# Side-chain changes in a nanobody against a UPF0033 domain protein

## The starting design

The starting design was a 120-residue nanobody (VHH), modelled against the β-strands of a UPF0033 domain-containing protein from Acetobacteraceae. All structures and binding effects described here were predicted by computation, and none was measured in a laboratory.

Target sequence: MQDNRVPDTVMLDITGEKCPMTFVRTRLALDGLLPGGLLAVHLRGAEPHKNVTQSVRALGHLILADQAELDGTFVLTIQKKLVAPPSA

Starting nanobody: QGQLVESGGGLVQPGGSLRLSCADAGSTFSTSILGWYRQAPGKERELVARINSEDEASYADFVKGRFTISRDNAKSTLYLQMNSLKPEDTAMYYCAKIEYSLSRGLQSYWGQGTRVTVSA

The predicted pose of the binder on its target:
């Protein structure tokens, strides 16, 4: 059993971005995932870290891990919300 | 490492219960993201439940309160308590461990699965 399909996990590096593009890029990546899919976001700075964290939670997604790195960056591992079934 | 071993599957009548276990021989159990998936014949694998290192759990909609995911860090074991089982729950059940590092990104480790059959 080897299933490393891209829709299950995606990695996004936005360490070179500033708000609001940090959230815009993160939102777009989450929109492309199936429910329960995982996104790892690498970002820089306390303000993007706070804003992205708060924003993805407000959208109903779950933060599974939040790792601070020594270089002033952070990695958030986010689960696409599970409660968004097809509207049909 | 892929050192996850599932157990606890079997044949059970509708309405019955089973408790699945997933033992992890690796050293990262307590800090990992853990989950249960299932795959029925002719269907795609689907997420059943996931739990993070802070013991926050999430469940697929079809679970509807019937299953409970939990972990025991002292035993490095992940559990899935399945109650009120239905024939639709018949599938191979897999555990997964997900780890993140900057050098390797997200890494997934999977067990070989344990079979659950729900029939009269």
């Amino acid at each position: 059993m080897q299933d490393n399909r891209v829709p299950d996990t995606v990695m996004l590096d936005i360490t070179g971005e500033k708000c609001p593009m940090t959230f815009v890029r993160t939102r777009l990546a989450l929109d492309g995932l199936l429910p329960g899919g995982l996104l790892a976001v690498h970002l820089r700075g306390a303000e993007p870290h706070k804003n992205v964290t708060q924003s993805v939670r407000a959208l109903g997604h779950l933060i599974l891990a939040d790792q601070a790195e020594l270089d002033g960056t952070f990695v958030l591992t986010i689960q696409k919300k599970l409660v968004a079934p097809p509207s049909a | 490492q892929g050192q996850l071993v599932e157990s606890g599957g079997g044949l059970v009548q509708p309405g019955g219960s089973l408790r699945l276990s997933c033992a992890d021989a690796g050293s990262t159990f307590s800090t990992s993201i853990l989950g249960w998936y299932r795959q029925a014949p002719g269907k795609e694998r689907e997420l059943v439940a996931r739990i993070n290192s802070e013991d926050e759990a999430s469940y697929a909609d079809f679970v509807k309160g019937r299953f409970t995911i939990s972990r025991d860090n002292a035993k490095s074991t992940l559990y899935l308590q399945m109650n009120s089982l239905k024939p639709e729950d018949t599938a191979m059940y897999y555990c997964a461990k997900i780890e993140y590092s900057l050098s390797r990104g997200l890494q997934s480790y999977w067990g070989q699965g344990t079979r659950v059959t729900v029939s009269a």

Residues are numbered sequentially along each chain, without an antibody numbering scheme. In the binder's CDR2, Arg50 lay against target Leu38 and Gln79 and hydrogen-bonded to Gln79 and the Gly36 backbone. Binder Ser58 also bonded to target Gln79. Binder Ile33 and Asn52 shared target Leu64, with Ile33 also reaching target Thr77, and framework Leu47 met target Leu82.

In CDR3, Ile98 rested on target Leu38, Tyr100 on target Ala40 and Val75, Leu102 on target Glu69, and Leu106 on target Thr9 and Ala40. Each variant was made from, and compared with, the best design so far, called the template.

## Tyr100Leu and Gly105Val

The predicted effect of Tyr100Leu with Gly105Val was neutral, and the template was retained. The pose shifted, and residue 100 traded target Ala40 and Val75 for Ala65 and a backbone hydrogen bond to Gln67. Binder Arg104 gained target His42 while binder Leu102 lost target Glu69, so gains and losses may have balanced. Val105, like the glycine, only grazed target Met11.

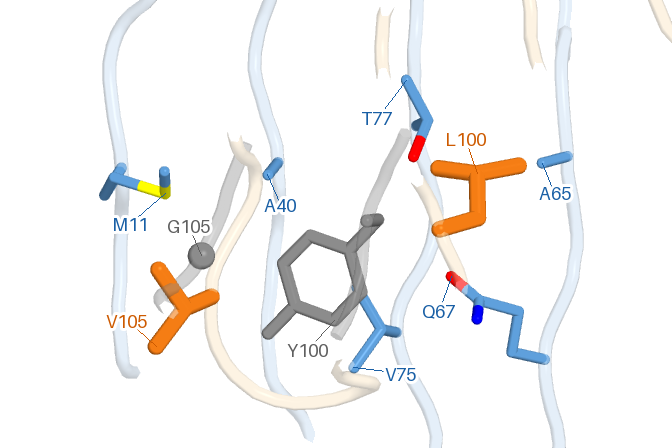
Tyr100Leu and Gly105Val near target Met11, Ala40, Ala65 and Gln67, with old side chains gray, new ones orange and target residues blue. Here and below, any dashes link polar atoms that lie close in one sampled model; the description keeps to bonds found in a majority of the models.

## Arg50Tyr, Asn52Val and Tyr59Leu

Together, Arg50Tyr, Asn52Val and Tyr59Leu had a strongly negative predicted effect. No reliable pose emerged, so only the old contacts could be examined. Tyrosine probably could not reproduce the arginine's hydrogen bonds to target Gly36 and Gln79, although the changes beside target Leu64 and Leu82 may also have contributed.

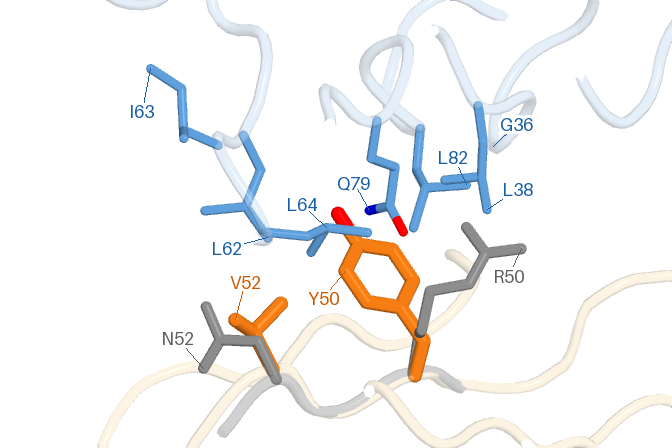
Arg50Tyr and Asn52Val laid onto the template's pose, near target Gly36, Leu38, Leu64 and Gln79.

## Arg50Lys, Ile98Val and Leu106Arg

For Arg50Lys, Ile98Val and Leu106Arg, the prediction was strongly negative. The variant could not be placed with confidence. Lysine kept the charge at position 50 but lacked arginine's broad, multi-donor guanidinium group. Valine also shortened the side chain facing target Leu38, and Arg106 put a charge where leucine had covered target Thr9 and Ala40, so any of the three could have been responsible.

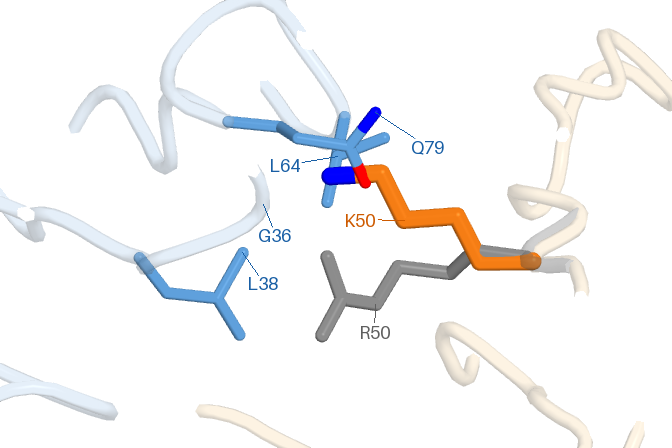
Arg50Lys laid onto the template's pose, beside target Gly36, Leu38, Leu64 and Gln79.

## Ser32Ala

Ser32Ala made essentially no predicted difference and was not kept. Neither residue at this CDR1 position held a steady contact with the target, which suggested that the hydroxyl contributed little to the interface.

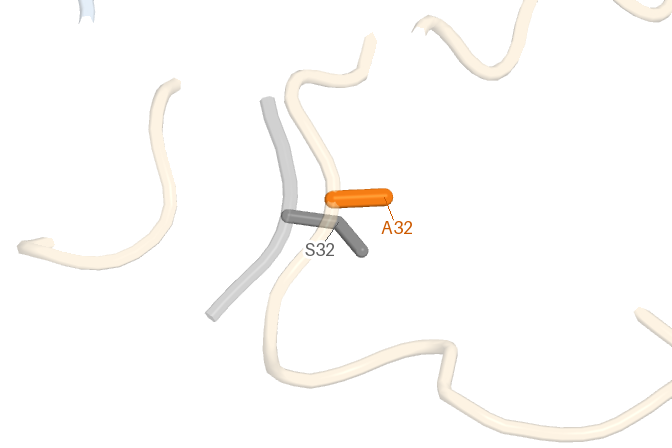
Ser32Ala, with no target residue close enough to be drawn.

## Ile33Met and Arg50Gln

The predicted effect of Ile33Met with Arg50Gln was strongly negative, and no dependable complex was obtained. Glutamine can form hydrogen bonds, but it is shorter than arginine and may have failed to bridge target Gly36 and Gln79. Flexible methionine may also have suited target Leu64 and Thr77 less well than branched isoleucine.

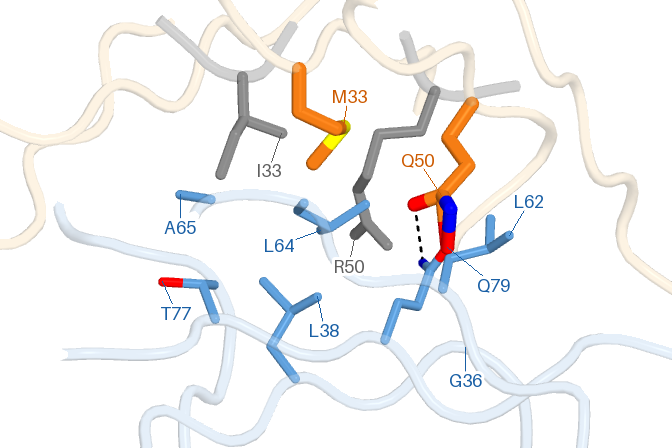
Arg50Gln and Ile33Met with target Gly36, Leu38, Leu64, Thr77 and Gln79.

## Tyr100His and Leu102Ile

Tyr100His with Leu102Ile was predicted to be neutral, leaving the template unchanged. His100 kept target Val75 but exchanged Ala40 for Gln67, while Ile102 touched target His42 as well as Glu69. Elsewhere, binder Ser108 formed a backbone-to-backbone hydrogen bond with target Asn4, and binder Trp110 met target Pro7. These added contacts brought no net advantage.

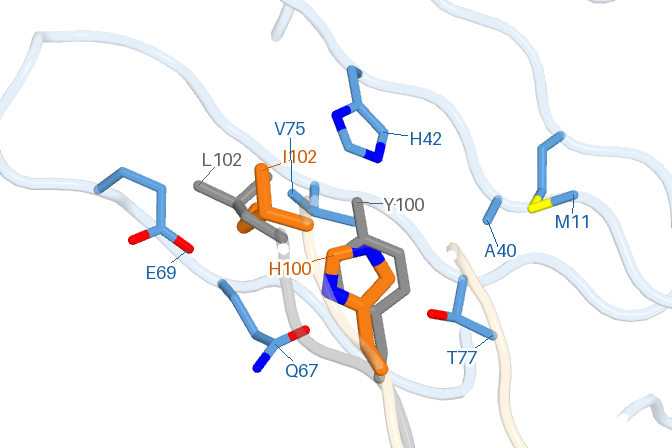
Tyr100His and Leu102Ile with target Ala40, His42, Gln67, Glu69 and Val75.

## Arg50His and Leu106Asn

Pairing Arg50His with Leu106Asn gave a strongly negative predicted effect and no trustworthy pose. Histidine lacked arginine's reach, and asparagine put a polar amide where leucine had met target Thr9 and Ala40. All four variants lacking Arg50 had fared very poorly, which implicated that residue, although none changed it alone.

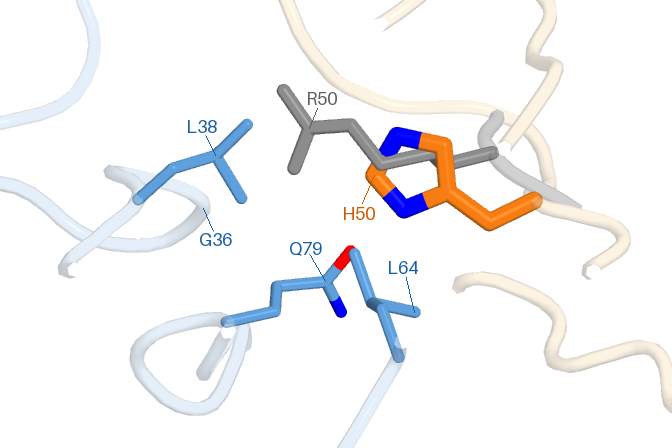
Arg50His with target Gly36, Leu38, Leu64 and Gln79.

## Ser108Lys

Ser108Lys had a positive predicted effect, and this variant became the template. The CDR3 serine had only brushed target Asn4, whereas the longer, positively charged lysine formed a salt bridge with Asp8 in a target loop. As the sole change, it accounted for the gain, most plausibly through that charge pair.

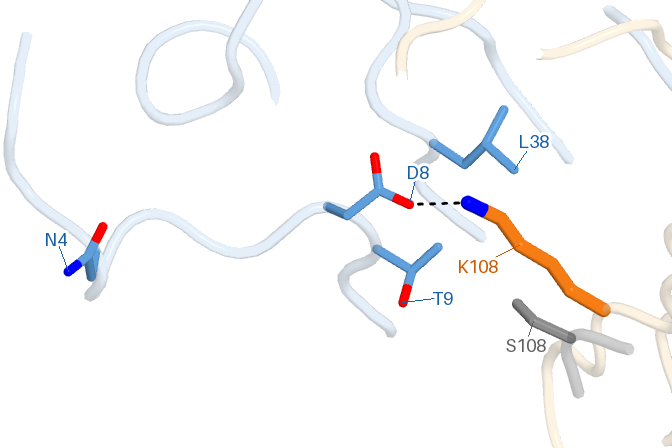
Ser108Lys with target Asn4, Asp8, Thr9 and Leu38.

## Asp55Gly and Leu106Phe

The predicted effect of Asp55Gly with Leu106Phe was positive, and both joined Lys108 in the template. Phe106 kept the leucine's contacts with target Thr9 and Ala40 and added Met11, Leu38 and Thr77. Nearby, binder Tyr100 gained target Met11, and binder Leu102 gained target Val75. The broad ring appeared to cover this largely nonpolar strand surface more fully. Position 55 in CDR2 had no steady target contact before or after, but an indirect contribution could not be excluded.

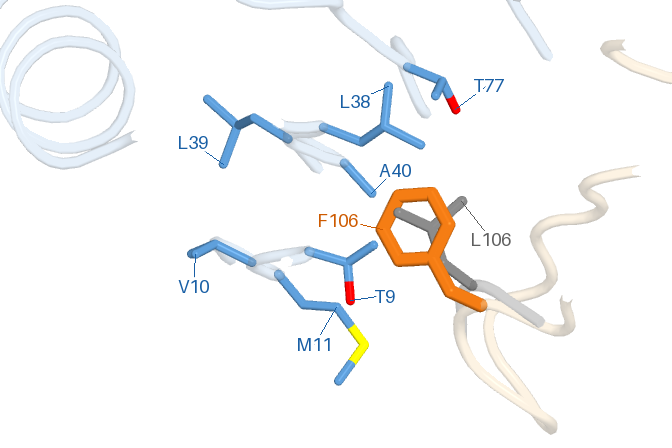
Leu106Phe with target Thr9, Met11, Leu38, Ala40 and Thr77.

## Asn52Leu and Leu102Val

Asn52Leu with Leu102Val was strongly negative in the prediction. In the template, Asn52 hydrogen-bonded to the backbone of target Ile63. Leucine could not, although it touched target Leu62 and Leu64. The shorter Val102 retained target His42 but lost Glu69 and Val75.

The pose also moved: binder Ile33 left target Thr77, and binder Tyr100 exchanged its backbone hydrogen bond to target Gln67 for a bond to target His42. Either change could have caused the shift.

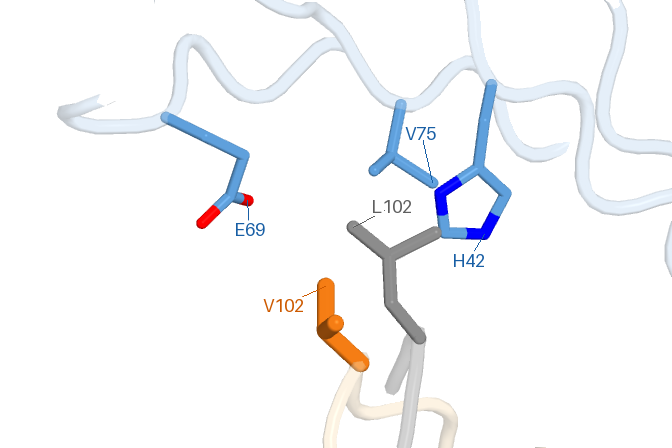
Leu102Val with target His42, Glu69 and Val75.

## Ile33Val and Ser58Arg

Combining Ile33Val and Ser58Arg produced a strongly negative predicted effect, with the binder's placement left uncertain. Valine offered less surface to target Leu64 and Thr77. Arginine may have been too bulky where the small serine had hydrogen-bonded to target Gln79, a partner it shared with the already positive binder Arg50.

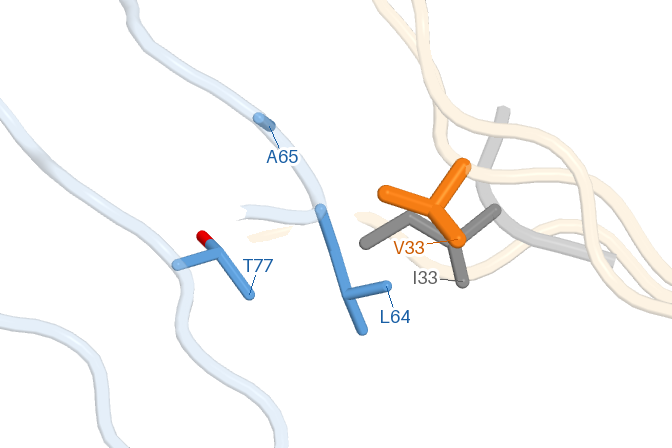
Ile33Val with target Leu64, Ala65 and Thr77.

## Asn52Leu and Phe106Glu

The variant carrying Asn52Leu and Phe106Glu showed a strongly negative predicted effect and had no reliable pose. Burying a carboxylate against target Met11, Leu38 and Ala40 would be expected to be costly. However, Asn52Leu again removed the side chain that bonded to target Ile63, so the loss could not be assigned to glutamate alone.

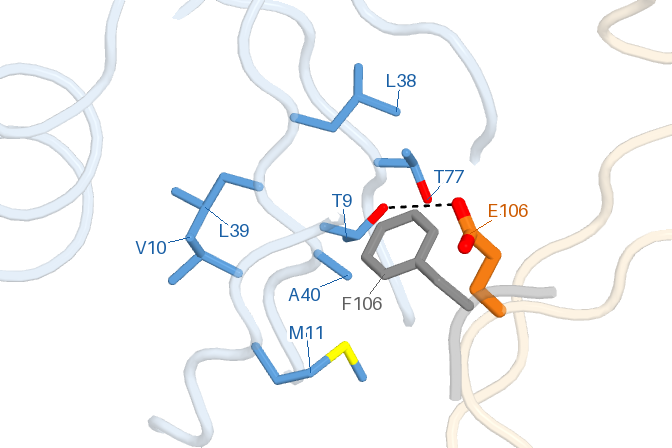
Phe106Glu with target Thr9, Met11, Leu38, Ala40 and Thr77.

## Tyr59Phe and Tyr100Asp

For Tyr59Phe with Tyr100Asp, the predicted effect was strongly negative, and the complex could not be modelled confidently. Binder Tyr59 had only skimmed target Leu82, whereas Tyr100 had covered target Met11, Ala40 and Val75. A short, charged aspartate facing that hydrophobic patch was therefore the likelier cause.

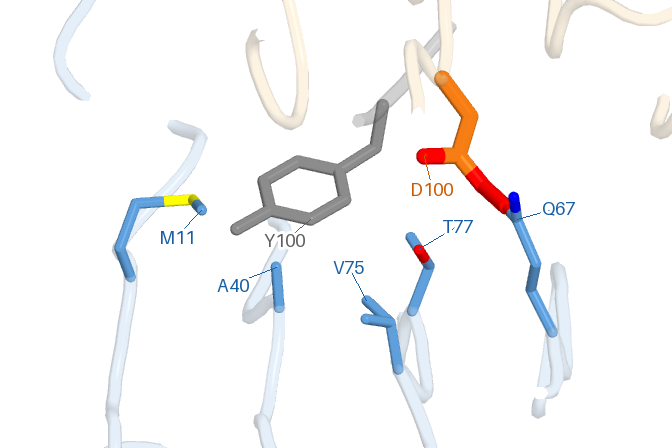
Tyr100Asp with target Met11, Ala40, Gln67 and Val75.

## Phe106Leu

The reversion Phe106Leu had a strongly negative predicted effect. Leucine still reached target Thr9, Met11, Leu38 and Ala40, but not Thr77. Binder Leu47 lost target Leu82 and binder Leu102 lost target Val75, although binder Tyr100 gained packing against target Gln67. This single change isolated the value of Phe106, which was retained, and suggested that its ring helped to seat the wider interface.

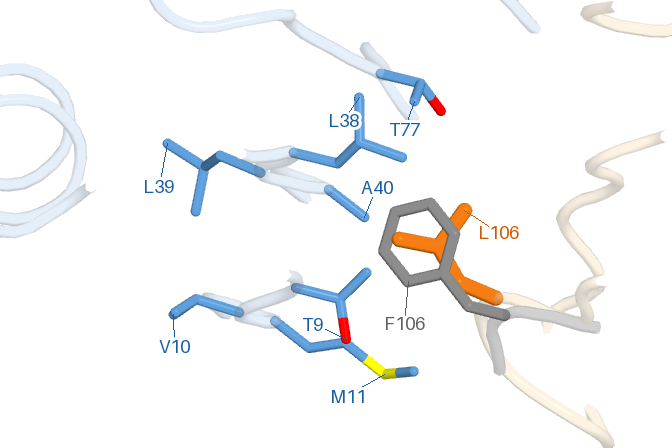
Phe106Leu with target Thr9, Met11, Leu38, Ala40 and Thr77.

## Tyr59His, Glu99Leu and Tyr100Phe

Together, Tyr59His, Glu99Leu and Tyr100Phe had a positive predicted effect, and all three entered the template. The contacts did not explain the gain. Phe100 preserved the packing against target Met11, Ala40 and Val75 and the backbone hydrogen bond to target Gln67, so the tyrosine hydroxyl appeared dispensable. Position 59 stayed at the fringe of target Leu82, and position 99 still had no steady partner.

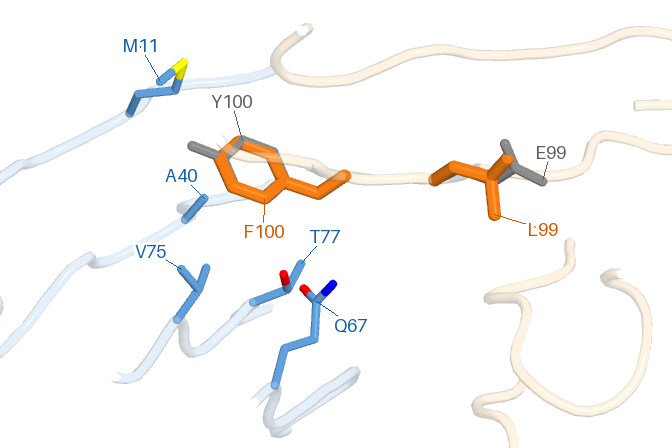
Tyr100Phe and Glu99Leu with target Met11, Ala40, Gln67 and Val75.

## Ile98Phe and Gly105Asn

The predicted effect of Ile98Phe with Gly105Asn was negative, and neither was kept. Phe98 rested on target Leu38 as isoleucine had, Asn105 lightly touched target Met11, and binder Asp61 gained a hydrogen bond to the backbone of target Ala84. These contacts did not account for the decline, though crowding by the ring or loss of glycine's flexibility was possible.

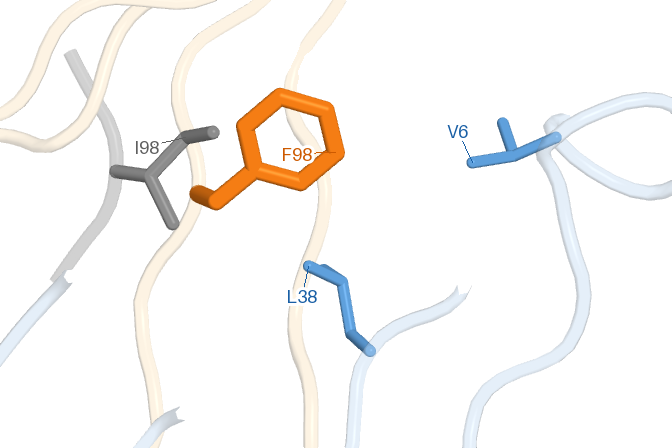
Ile98Phe with target Val6 and Leu38.

## The final design

The best design carried Asp55Gly, Tyr59His, Glu99Leu, Tyr100Phe, Leu106Phe and Ser108Lys. Relative to the start, their combined predicted effect was strongly positive, and the interface was modelled with confidence.

Final nanobody: QGQLVESGGGLVQPGGSLRLSCADAGSTFSTSILGWYRQAPGKERELVARINSEGEASHADFVKGRFTISRDNAKSTLYLQMNSLKPEDTAMYYCAKILFSLSRGFQKYWGQGTRVTVSA

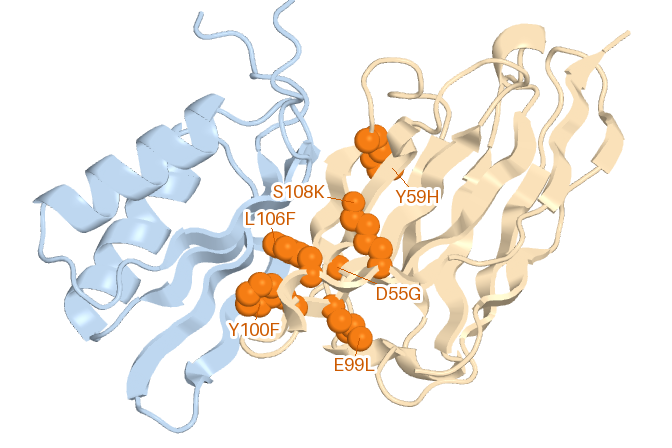
The final complex, with the target pale blue, the binder pale orange and side chains that differ from the start as orange spheres.

## What this target wants from a binder

The predictions favored hydrophobic CDR3 side chains across the target's strands, bordered by polar contacts. The clearest evidence supported phenylalanine over leucine at binder position 106, covering target Thr9, Leu38, Ala40 and Thr77, and lysine at 108, paired with target Asp8. Position 100 tolerated several uncharged residues and ended as phenylalanine on target Met11, Ala40 and Val75. Aliphatic binder residues Ile33, Ile98 and Leu102 completed the packing.

In CDR2, the predictions favored keeping Arg50 for target Gly36 and Gln79, Asn52 for the target Ile63 backbone, and small Ser58 for target Gln79. They disfavored variants that replaced these hydrogen-bonding residues, shortened the aliphatic ones, enlarged residue 98, or placed aspartate at 100 or a polar or charged residue at 106. Those cautions came from combined changes, so each was less certain than the preferences for Phe106 and Lys108.